Minibinder design against a clostridial sigma-70 region 4 protein

The target was a protein from Clostridia containing an RNA polymerase sigma factor 70 region 4 type 2 domain. The sequence used may cover only part of it.

Target sequence: MKSGLNIDNEIIFFAYKFAYRLCGNRKAAEKLVEFSIEGHYKHCQDNSLLLLKGIWQEFVKYYGFIEFQEGAEVQKILLSLPVQLRCGVILKDIFKYDYEQIAQVLSITPQEVQKIVAQGRRRVVASRKMLTEETIKG

The starting design was an 84-residue minibinder: MSKEQKKEQIGLFIRVIRIFIRVISKYGNLENAKKVAKNLIKKIKPHFKGIDYDELIKEVEKAKSYKELKKILEKLKKLLEKLL

Folding the sequences together gives this model.
Amino acid sequence: MKSGLNIDNEIIFFAYKFAYRLCGNRKAAEKLVEFSIEGHYKHCQDNSLLLLKGIWQEFVKYYGFIEFQEGAEVQKILLSLPVQLRCGVILKDIFKYDYEQIAQVLSITPQEVQKIVAQGRRRVVASRKMLTEETIKG
Amino acid sequence: MSKEQKKEQIGLFIRVIRIFIRVISKYGNLENAKKVAKNLIKKIKPHFKGIDYDELIKEVEKAKSYKELKKILEKLKKLLEKLL
């Protein structure tokens, strides 16, 4: 007969940081975490992958309605990526998950994760080179 | 710590507190929510002076409802906003 949330504040911090990297909007990130906890984490204990999966699913539903804010260089580069490439790079390179874990979040195969992470990394590198060259010339 | 880094960290704590307040009634156990609230206050304490964190923790321990707990967390949030 036990129901309801049993999550630590560290999980809320973690979820918010992930949501912010996806959307680049602080208010939208708060709402994504709130909705995901209410809709997806209710029956989970402390499984962060299930919460991240919920955040990703909510983001995919609503990303067309989110007005992105400007942020630091890294955030601008992330926002320039198609959303699946963006999520893959965030999970792999910022959050340090392996391909199997990322596959669970994205609901795709680990082999497809490898491809999207590679594609995302190429775009990030190209974007950083262009920004660096423009800063030097400017 | 730079002025911009301090503002960013305060903003992060404020946003996490706001999320926690909004979902707090979904916890199945008030004592678990109170434990999470106390841990959150303890996490903030070493970063910013000028807030009586020990008194806030005592208030959390005395809270008998989610409504009372929310008021304490709103107080903490407003105190942090003054540091911006």
């Amino acid at each position: 007969m036990k129901s309801g949330l049993n999550i630590d504040n560290e999980i809320i911090f973690f979820a918010y940081k992930f949501a912010y990297r996806l959307c680049g909007n602080r208010k939208a990130a708060e709402k994504l975490v709130e909705f995901s906890i209410e809709g997806h984490y209710k029956h989970c204990q402390d499984n962060s992958l299930l919460l991240l999966k919920g955040i990703w699913q909510e983001f995919v539903k609503y990303y067309g309605f989110i007005e992105f804010q400007e942020g630091a260089e890294v955030q601008k580069i992330l926002l320039s990526l198609p959303v699946q490439l963006r999520c893959g790079v965030i999970l792999k390179d910022i959050f340090k998950y392996d391909y199997e874990q990322i596959a669970q979040v994205l609901s795709i195969t680990p082999q497809e994760v490898q491809k999207i992470v590679a594609q995302g990394r190429r775009r990030v590198v190209a974007s950083r080179k262009m920004l660096t060259e423009e800063t030097i010339k400017g | 710590m730079s002025k911009e880094q301090k503002k960013e960290q305060i903003g992060l704590f404020i946003r996490v507190i706001r999320i926690f307040i909004r979902v707090i009634s979904k916890y199945g156990n008030l004592e678990n929510a109170k434990k999470v609230a106390k841990n959150l206050i303890k996490k903030i304490k070493p970063h910013f002076k000028g807030i009586d964190y020990d008194e806030l923790i005592k208030e959390v321990e005395k809270a008998k409802s989610y409504k009372e707990l929310k008021k304490i967390l709103e107080k903490l949030k407003k105190l942090l906003e003054k540091l911006l």

The target's site was largely helical, with nonpolar and aromatic residues (I12, F13, Y16, Y20, V33, I37), basic ones (K17, R21, R26, K27) and acidic ones (E30, E34, E38). A loop near its N-terminus added G4, L5, N6 and I7. The binder met this surface with its first two helices and the loop between them. All structures and binding effects here are model predictions, and experiments might show something different.

Round 1. R18V/K26D was predicted to bind more weakly than the starting design. In the binder's first helix, V18 still touched target E30 but could not form the arginine's salt bridge. Binder D26 kept the backbone hydrogen bond to target L5 and paired with target K42, but put a negative charge beside target E38. Either change in charge could have been costly.

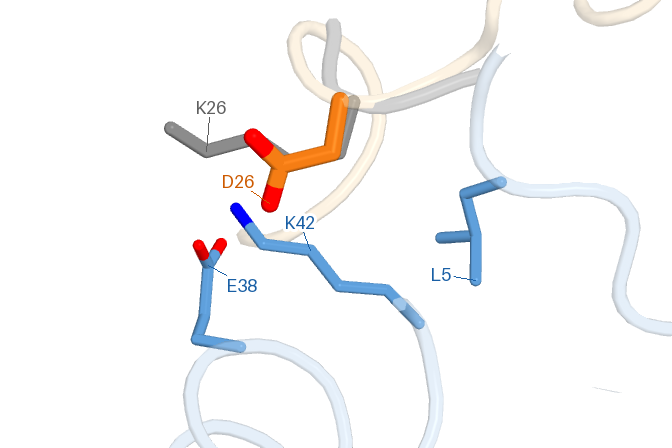
K26D beside target L5, E38 and K42, with the old side chain in gray, the new one in orange and target residues in blue. Dashes in these pictures mark polar contacts in a single prediction; the text goes by what most predictions agree on, which may be fewer bonds.

Round 2. R15Y/F20H was expected to be a far weaker binder. No reliable complex emerged, leaving only the old contacts to reason from. Binder R15 had lain against target Y16 and R26 and formed a salt bridge with E30, while binder F20 had covered target I12. The swaps removed a charge pair and made a hydrophobic contact more polar.

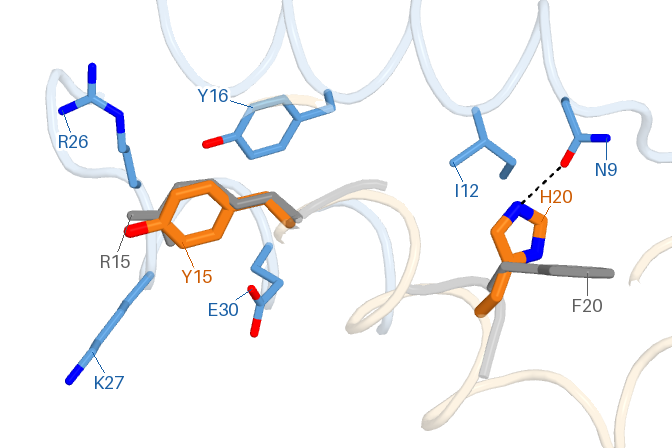
R15Y/F20H with target N9, I12, Y16, R26, K27 and E30.

Round 3. R18Y/I19W/R22H/K26L was predicted to diminish binding sharply, and the binder could not be placed with confidence. Binder R18 and R22 had supplied salt bridges to target E30, with R22 also reaching E34. Binder I19 had sat among target I12, Y16, E30 and V33, where tryptophan may have been too bulky.

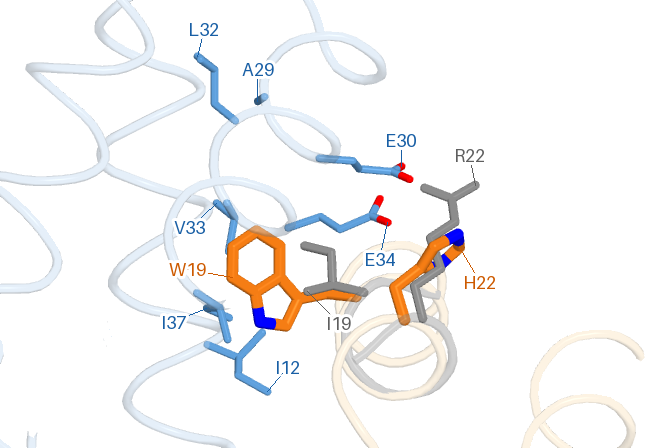
I19W/R22H laid onto the earlier design's pose, near target I12, E30, V33, E34 and I37.

Round 4. F13P/R18N/I19H/V23R was predicted to be severely damaging, and its position on the target was uncertain. Proline probably disturbed the binder's first helix where it had met target F13. The other swaps removed a salt bridge to target E30 and put polar groups where nonpolar ones had touched target V33 and I37.

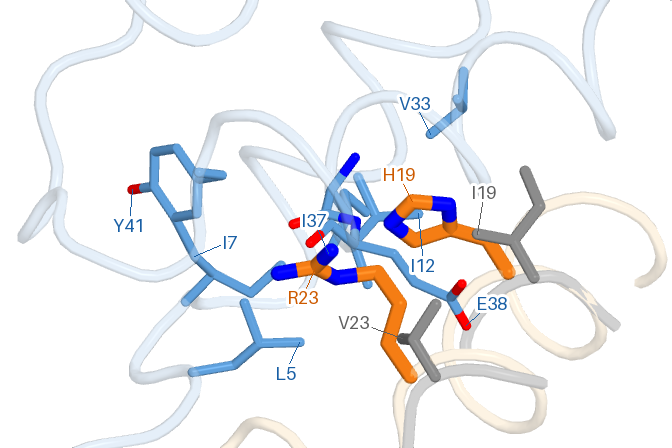
I19H/V23R laid onto the earlier design's pose, near target L5, I12, V33, I37 and E38.

Round 5. V16M/Y27F was predicted to bind much more weakly. Binder M16 added target Y16 to the valine's contacts with I12 and F13. In the binder's loop, however, Y27 had rested on target L5 and I7 and hydrogen-bonded to the I7 backbone, whereas F27 only grazed target Y41. Binder K26 also lost hold of target L5, suggesting that the tyrosine hydroxyl had helped secure the two loops together.

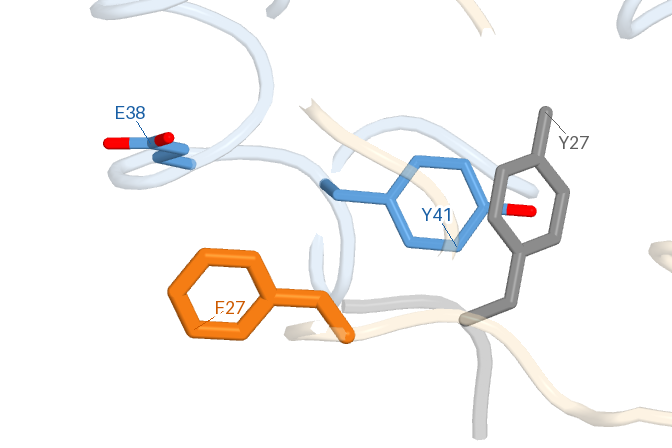
Y27F near target E38 and Y41, with the old binder laid onto the new pose.

Round 6. G11E/K43S was expected to be a stronger binder, and it became the current lead. Binder E11 had no consistent target contact, though glutamate generally supports a helix better than glycine. In the second helix, S43 gave up the lysine's salt bridge to target E10 and only brushed target N9 and F13, while binder N39 gained a hydrogen bond to target D8. These contacts did not clearly explain the gain.

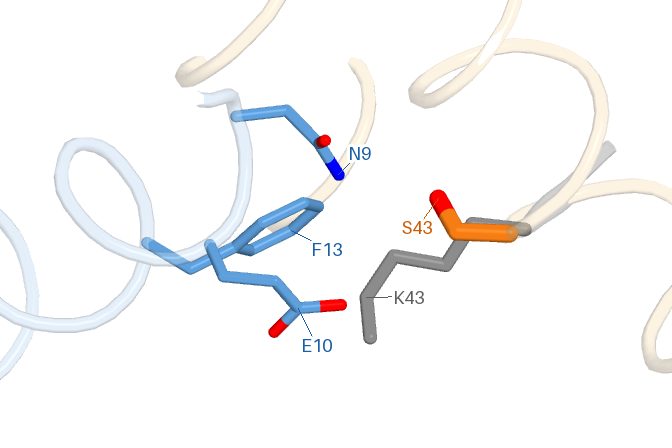
K43S with target N9, E10 and F13.

Round 7. F13M/V16A was predicted to diminish binding greatly relative to the current lead. Binder M13 still met target F13, but A16 no longer reached target I12, so the hydrophobic patch may have been less well filled. Binder S43 gained a hydrogen bond to target N9, while binder N39 lost its bond to target D8.

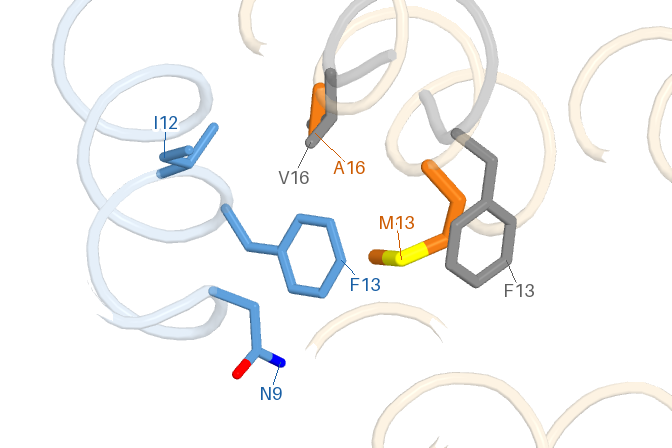
V16A/F13M with target N9, I12 and F13.

Round 8. R15Q/L40Y was expected to be a much weaker binder. Binder Q15 kept contact with target Y16 but lost R26 and E30, salt bridge included. In the second helix, Y40 touched target N9 without the leucine's contact to target F13, and the bond from binder N39 to target D8 disappeared. A new salt bridge between binder E11 and target R26 was apparently too little compensation.

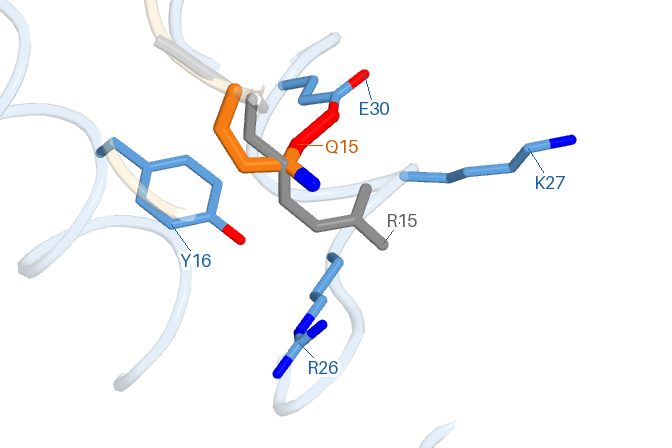
R15Q with target Y16, R26, K27 and E30.

Round 9. F13I/R15A/K26N/N32F was predicted to be highly damaging, and no dependable binding arrangement was found. Alanine at binder position 15 was too short to span target Y16, R26 and E30 as arginine had. The remaining swaps altered residues facing target F13, L5 and N6, so the cause could not be narrowed down.

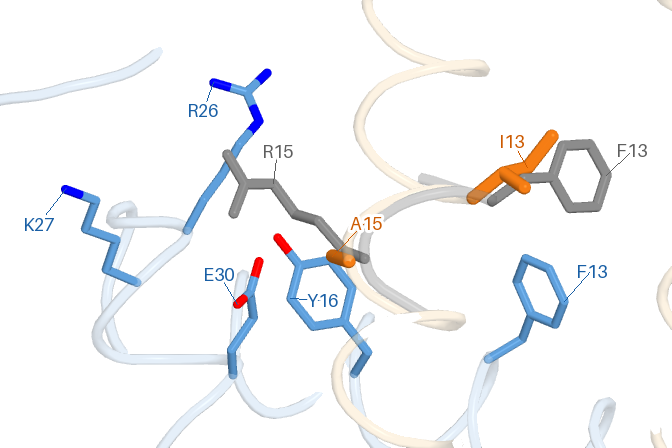
R15A/F13I with target F13, Y16, R26, K27 and E30.

Round 10. K26W/N39H was predicted to bind more weakly. Binder W26 kept the backbone bond to target L5, but its side chain lay against target I37, E38 and Y41 instead of L5. Binder H39 hydrogen-bonded to target N9 as well as D8. The added contacts did not explain the decline, although replacing a positive charge near the target's glutamates may have contributed.

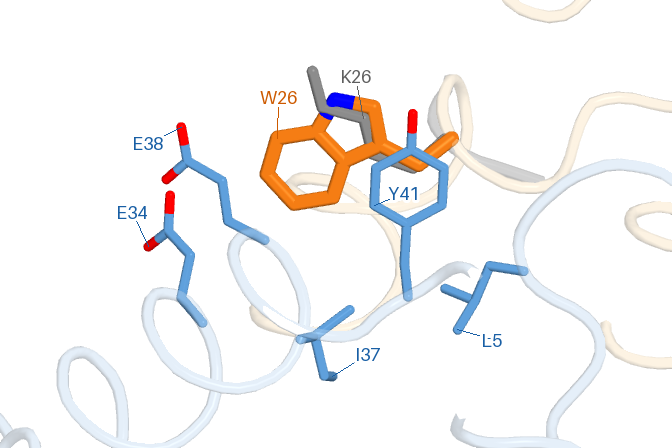
K26W with target L5, E34, I37, E38 and Y41.

Round 11. F13Y/S43D was predicted to diminish binding. Binder Y13 met target F13 as the phenylalanine had. Binder D43 gained a hydrogen bond to target N9, but binder L40 lost contact with target F13. An acid may have been a poor fit at a position where lysine had once paired with target E10.

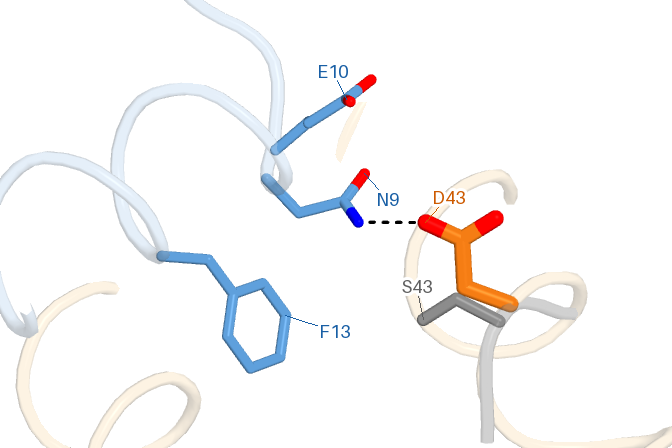
S43D with target N9, E10 and F13.

Round 12. R18L/V36I was predicted to bind far more weakly. Binder L18 had no lasting target contact, whereas arginine had formed a salt bridge with target E30. Binder I36 kept target D8 but lost N9, and the backbone bond between binder K26 and target L5 also went. Losses in such separate places suggested a broadly looser fit.

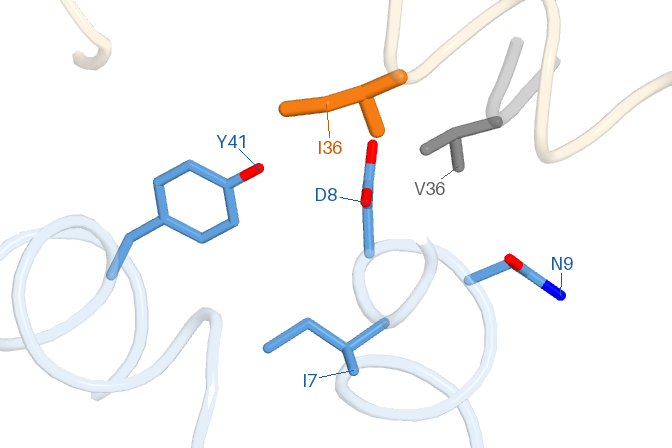
V36I with target I7, D8, N9 and Y41.

Round 13. L12D/G28K was predicted to boost binding and became the current lead, keeping G11E/K43S. Binder D12 retained the leucine's contacts with target F13 and Y16 and added a salt bridge to target K17. In the loop, where glycine had only skimmed target G4, binder K28 formed a backbone hydrogen bond with target L5. Binder N32 also bonded to target N6. Better charge matching and a firmer loop could both have helped.

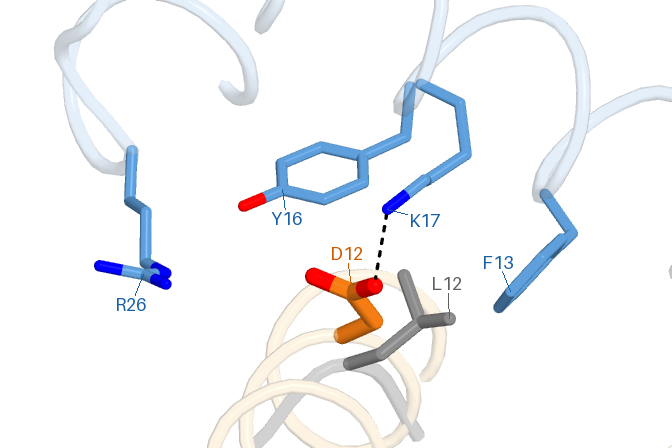
L12D with target F13, Y16, K17 and R26.

Round 14. D12R/N32W was expected to be a far weaker binder than the current lead. Binder R12 lost target Y16 and the salt bridge to K17, and brought positive charge to an already basic patch. Binder W32 still bonded to target N6, now through that residue's backbone. Binder F13 lost target F13, and binder R22 lost its salt bridge to target E30. Charge reversal was a plausible cause, though it was not tested alone.

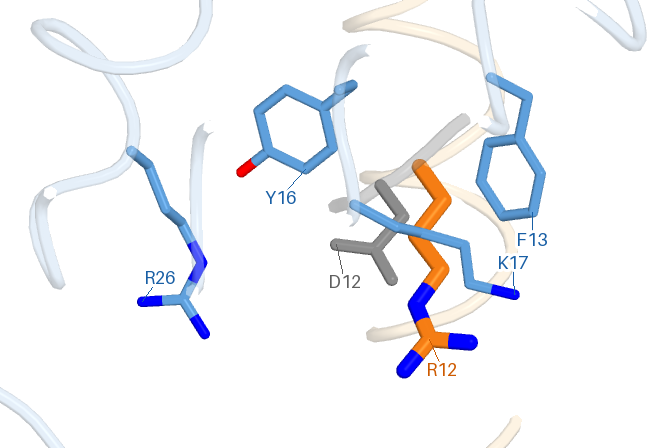
D12R with target F13, Y16, K17 and R26.

Round 15. E11S/D12Q/R18Q/R22E was predicted to be damaging. Binder S11 still touched target R26, and Q12 still touched target F13 and Y16, but the salt bridge to K17 was gone. Binder Q18 and E22 gave up the bridges to target E30 and E34, with E22 now facing the like charge of E34. Most side-chain contact survived, which pointed to lost charge pairing as the likely cost.

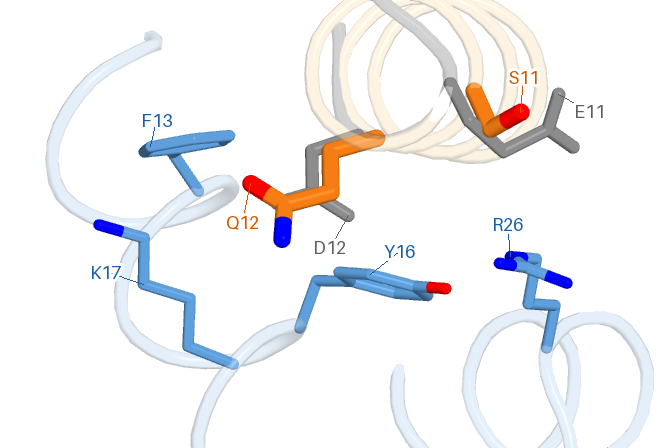
D12Q/E11S with target F13, Y16, K17 and R26.

Round 16. F13Y/R15H/V23I/N39G was predicted to be advantageous, and all four swaps were carried into the current lead. Binder H15 kept the arginine's contacts with target Y16, R26 and E30, replacing the E30 salt bridge with a hydrogen bond. A mostly neutral ring may have suited the space beside target R26. Binder Y13 stayed on target F13, I23 kept target L5 but lost E34 and I37, and G39 gave up target D8. Elsewhere, binder E8 gained a salt bridge to target R21, and binder V16 reached target Y16. No single swap could be credited.

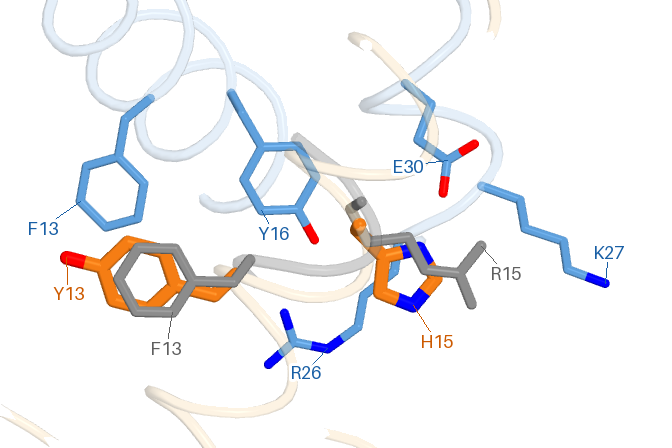
R15H/F13Y with target F13, Y16, R26, K27 and E30.

Round 17. E8M/D12N/R18K/F20Y was predicted to bind more weakly than the current lead. Binder M8 traded the salt bridge to target R21 for contact with target Y20. Binder D12 had by now paired with both target K17 and R26, and N12 replaced those bridges with a hydrogen bond to R26. Binder K18 preserved the bridge to target E30, and binder Y20 stayed on target N9 and I12. The missing acids were a likely cause, although binder K28 also lost its backbone bond to target L5.

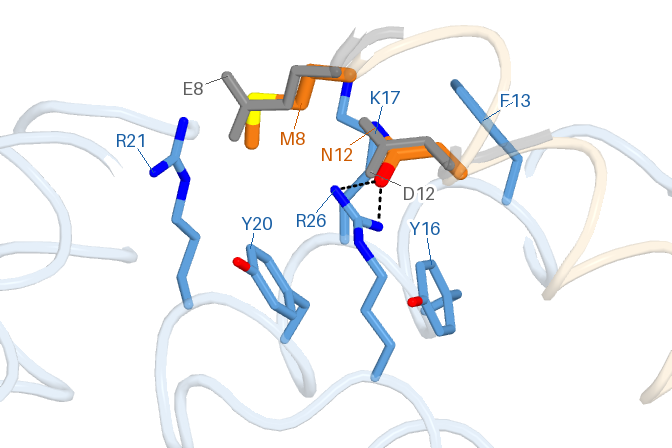
D12N/E8M with target F13, Y16, K17, Y20, R21 and R26.

Round 18. E11M/I23M was predicted to be tolerated, leaving binding about unchanged, and was not kept. Binder M11 touched target R26 as glutamate had, while M23 extended beyond target L5 to E34 and I37. Binder I19 regained target I12, but binder F20 lost target N9 and I12, so gains and losses may have cancelled.

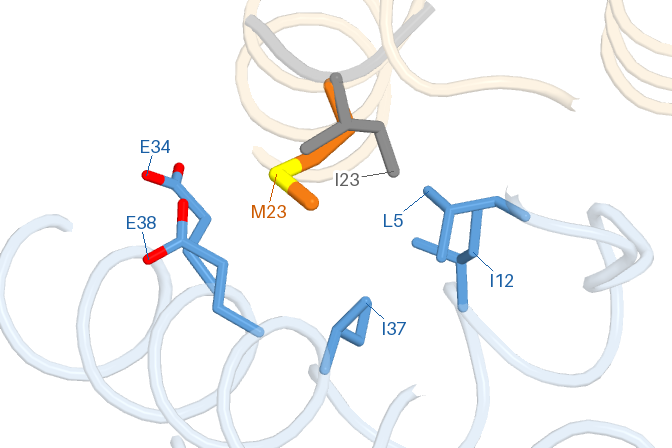
I23M with target L5, I12, E34, I37 and E38.

The best design was the lead from round 16, carrying G11E/L12D/F13Y/R15H/V23I/G28K/N39G/K43S. It had a confidently modelled interface and was predicted to bind far more tightly than the start.

Final sequence: MSKEQKKEQIEDYIHVIRIFIRIISKYKNLENAKKVAKGLIKSIKPHFKGIDYDELIKEVEKAKSYKELKKILEKLKKLLEKLL

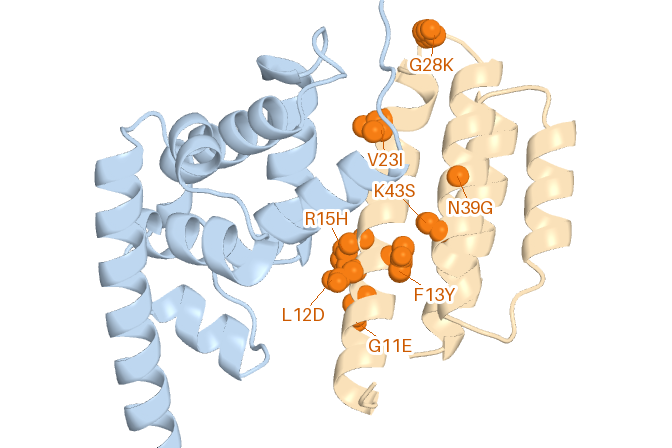
The final complex, with the target in pale blue, the binder in pale orange and side chains that differ from the start as orange spheres.

Since swaps always came in groups, preferences at single positions remained inferences. Overall, the predictions favored a first helix with a hydrophobic center and charges matched to the target on either side. Acids at binder positions 8 and 12 paired with target R21, K17 and R26, while arginines at 18 and 22 paired with target E30 and E34. Between them, histidine at binder position 15 spanned target Y16, R26 and E30. The center favored an aromatic at binder position 13, with V16, I19 and F20 covering target I12, F13, Y16 and V33. Isoleucine or methionine suited binder position 23.

At the target's loop, the predictions favored binder K26, Y27 and K28, which hydrogen-bonded to the backbone of target L5 and I7. The second helix touched target N9 through binder V36 and L40, and accepted small residues at 39 and 43. The changes to avoid, judging from the designs predicted to be weaker, were neutralizing or reversing the charges at binder positions 12, 18 and 22, removing the Y27 hydroxyl, shrinking V16, and putting proline or polar side chains in the hydrophobic center.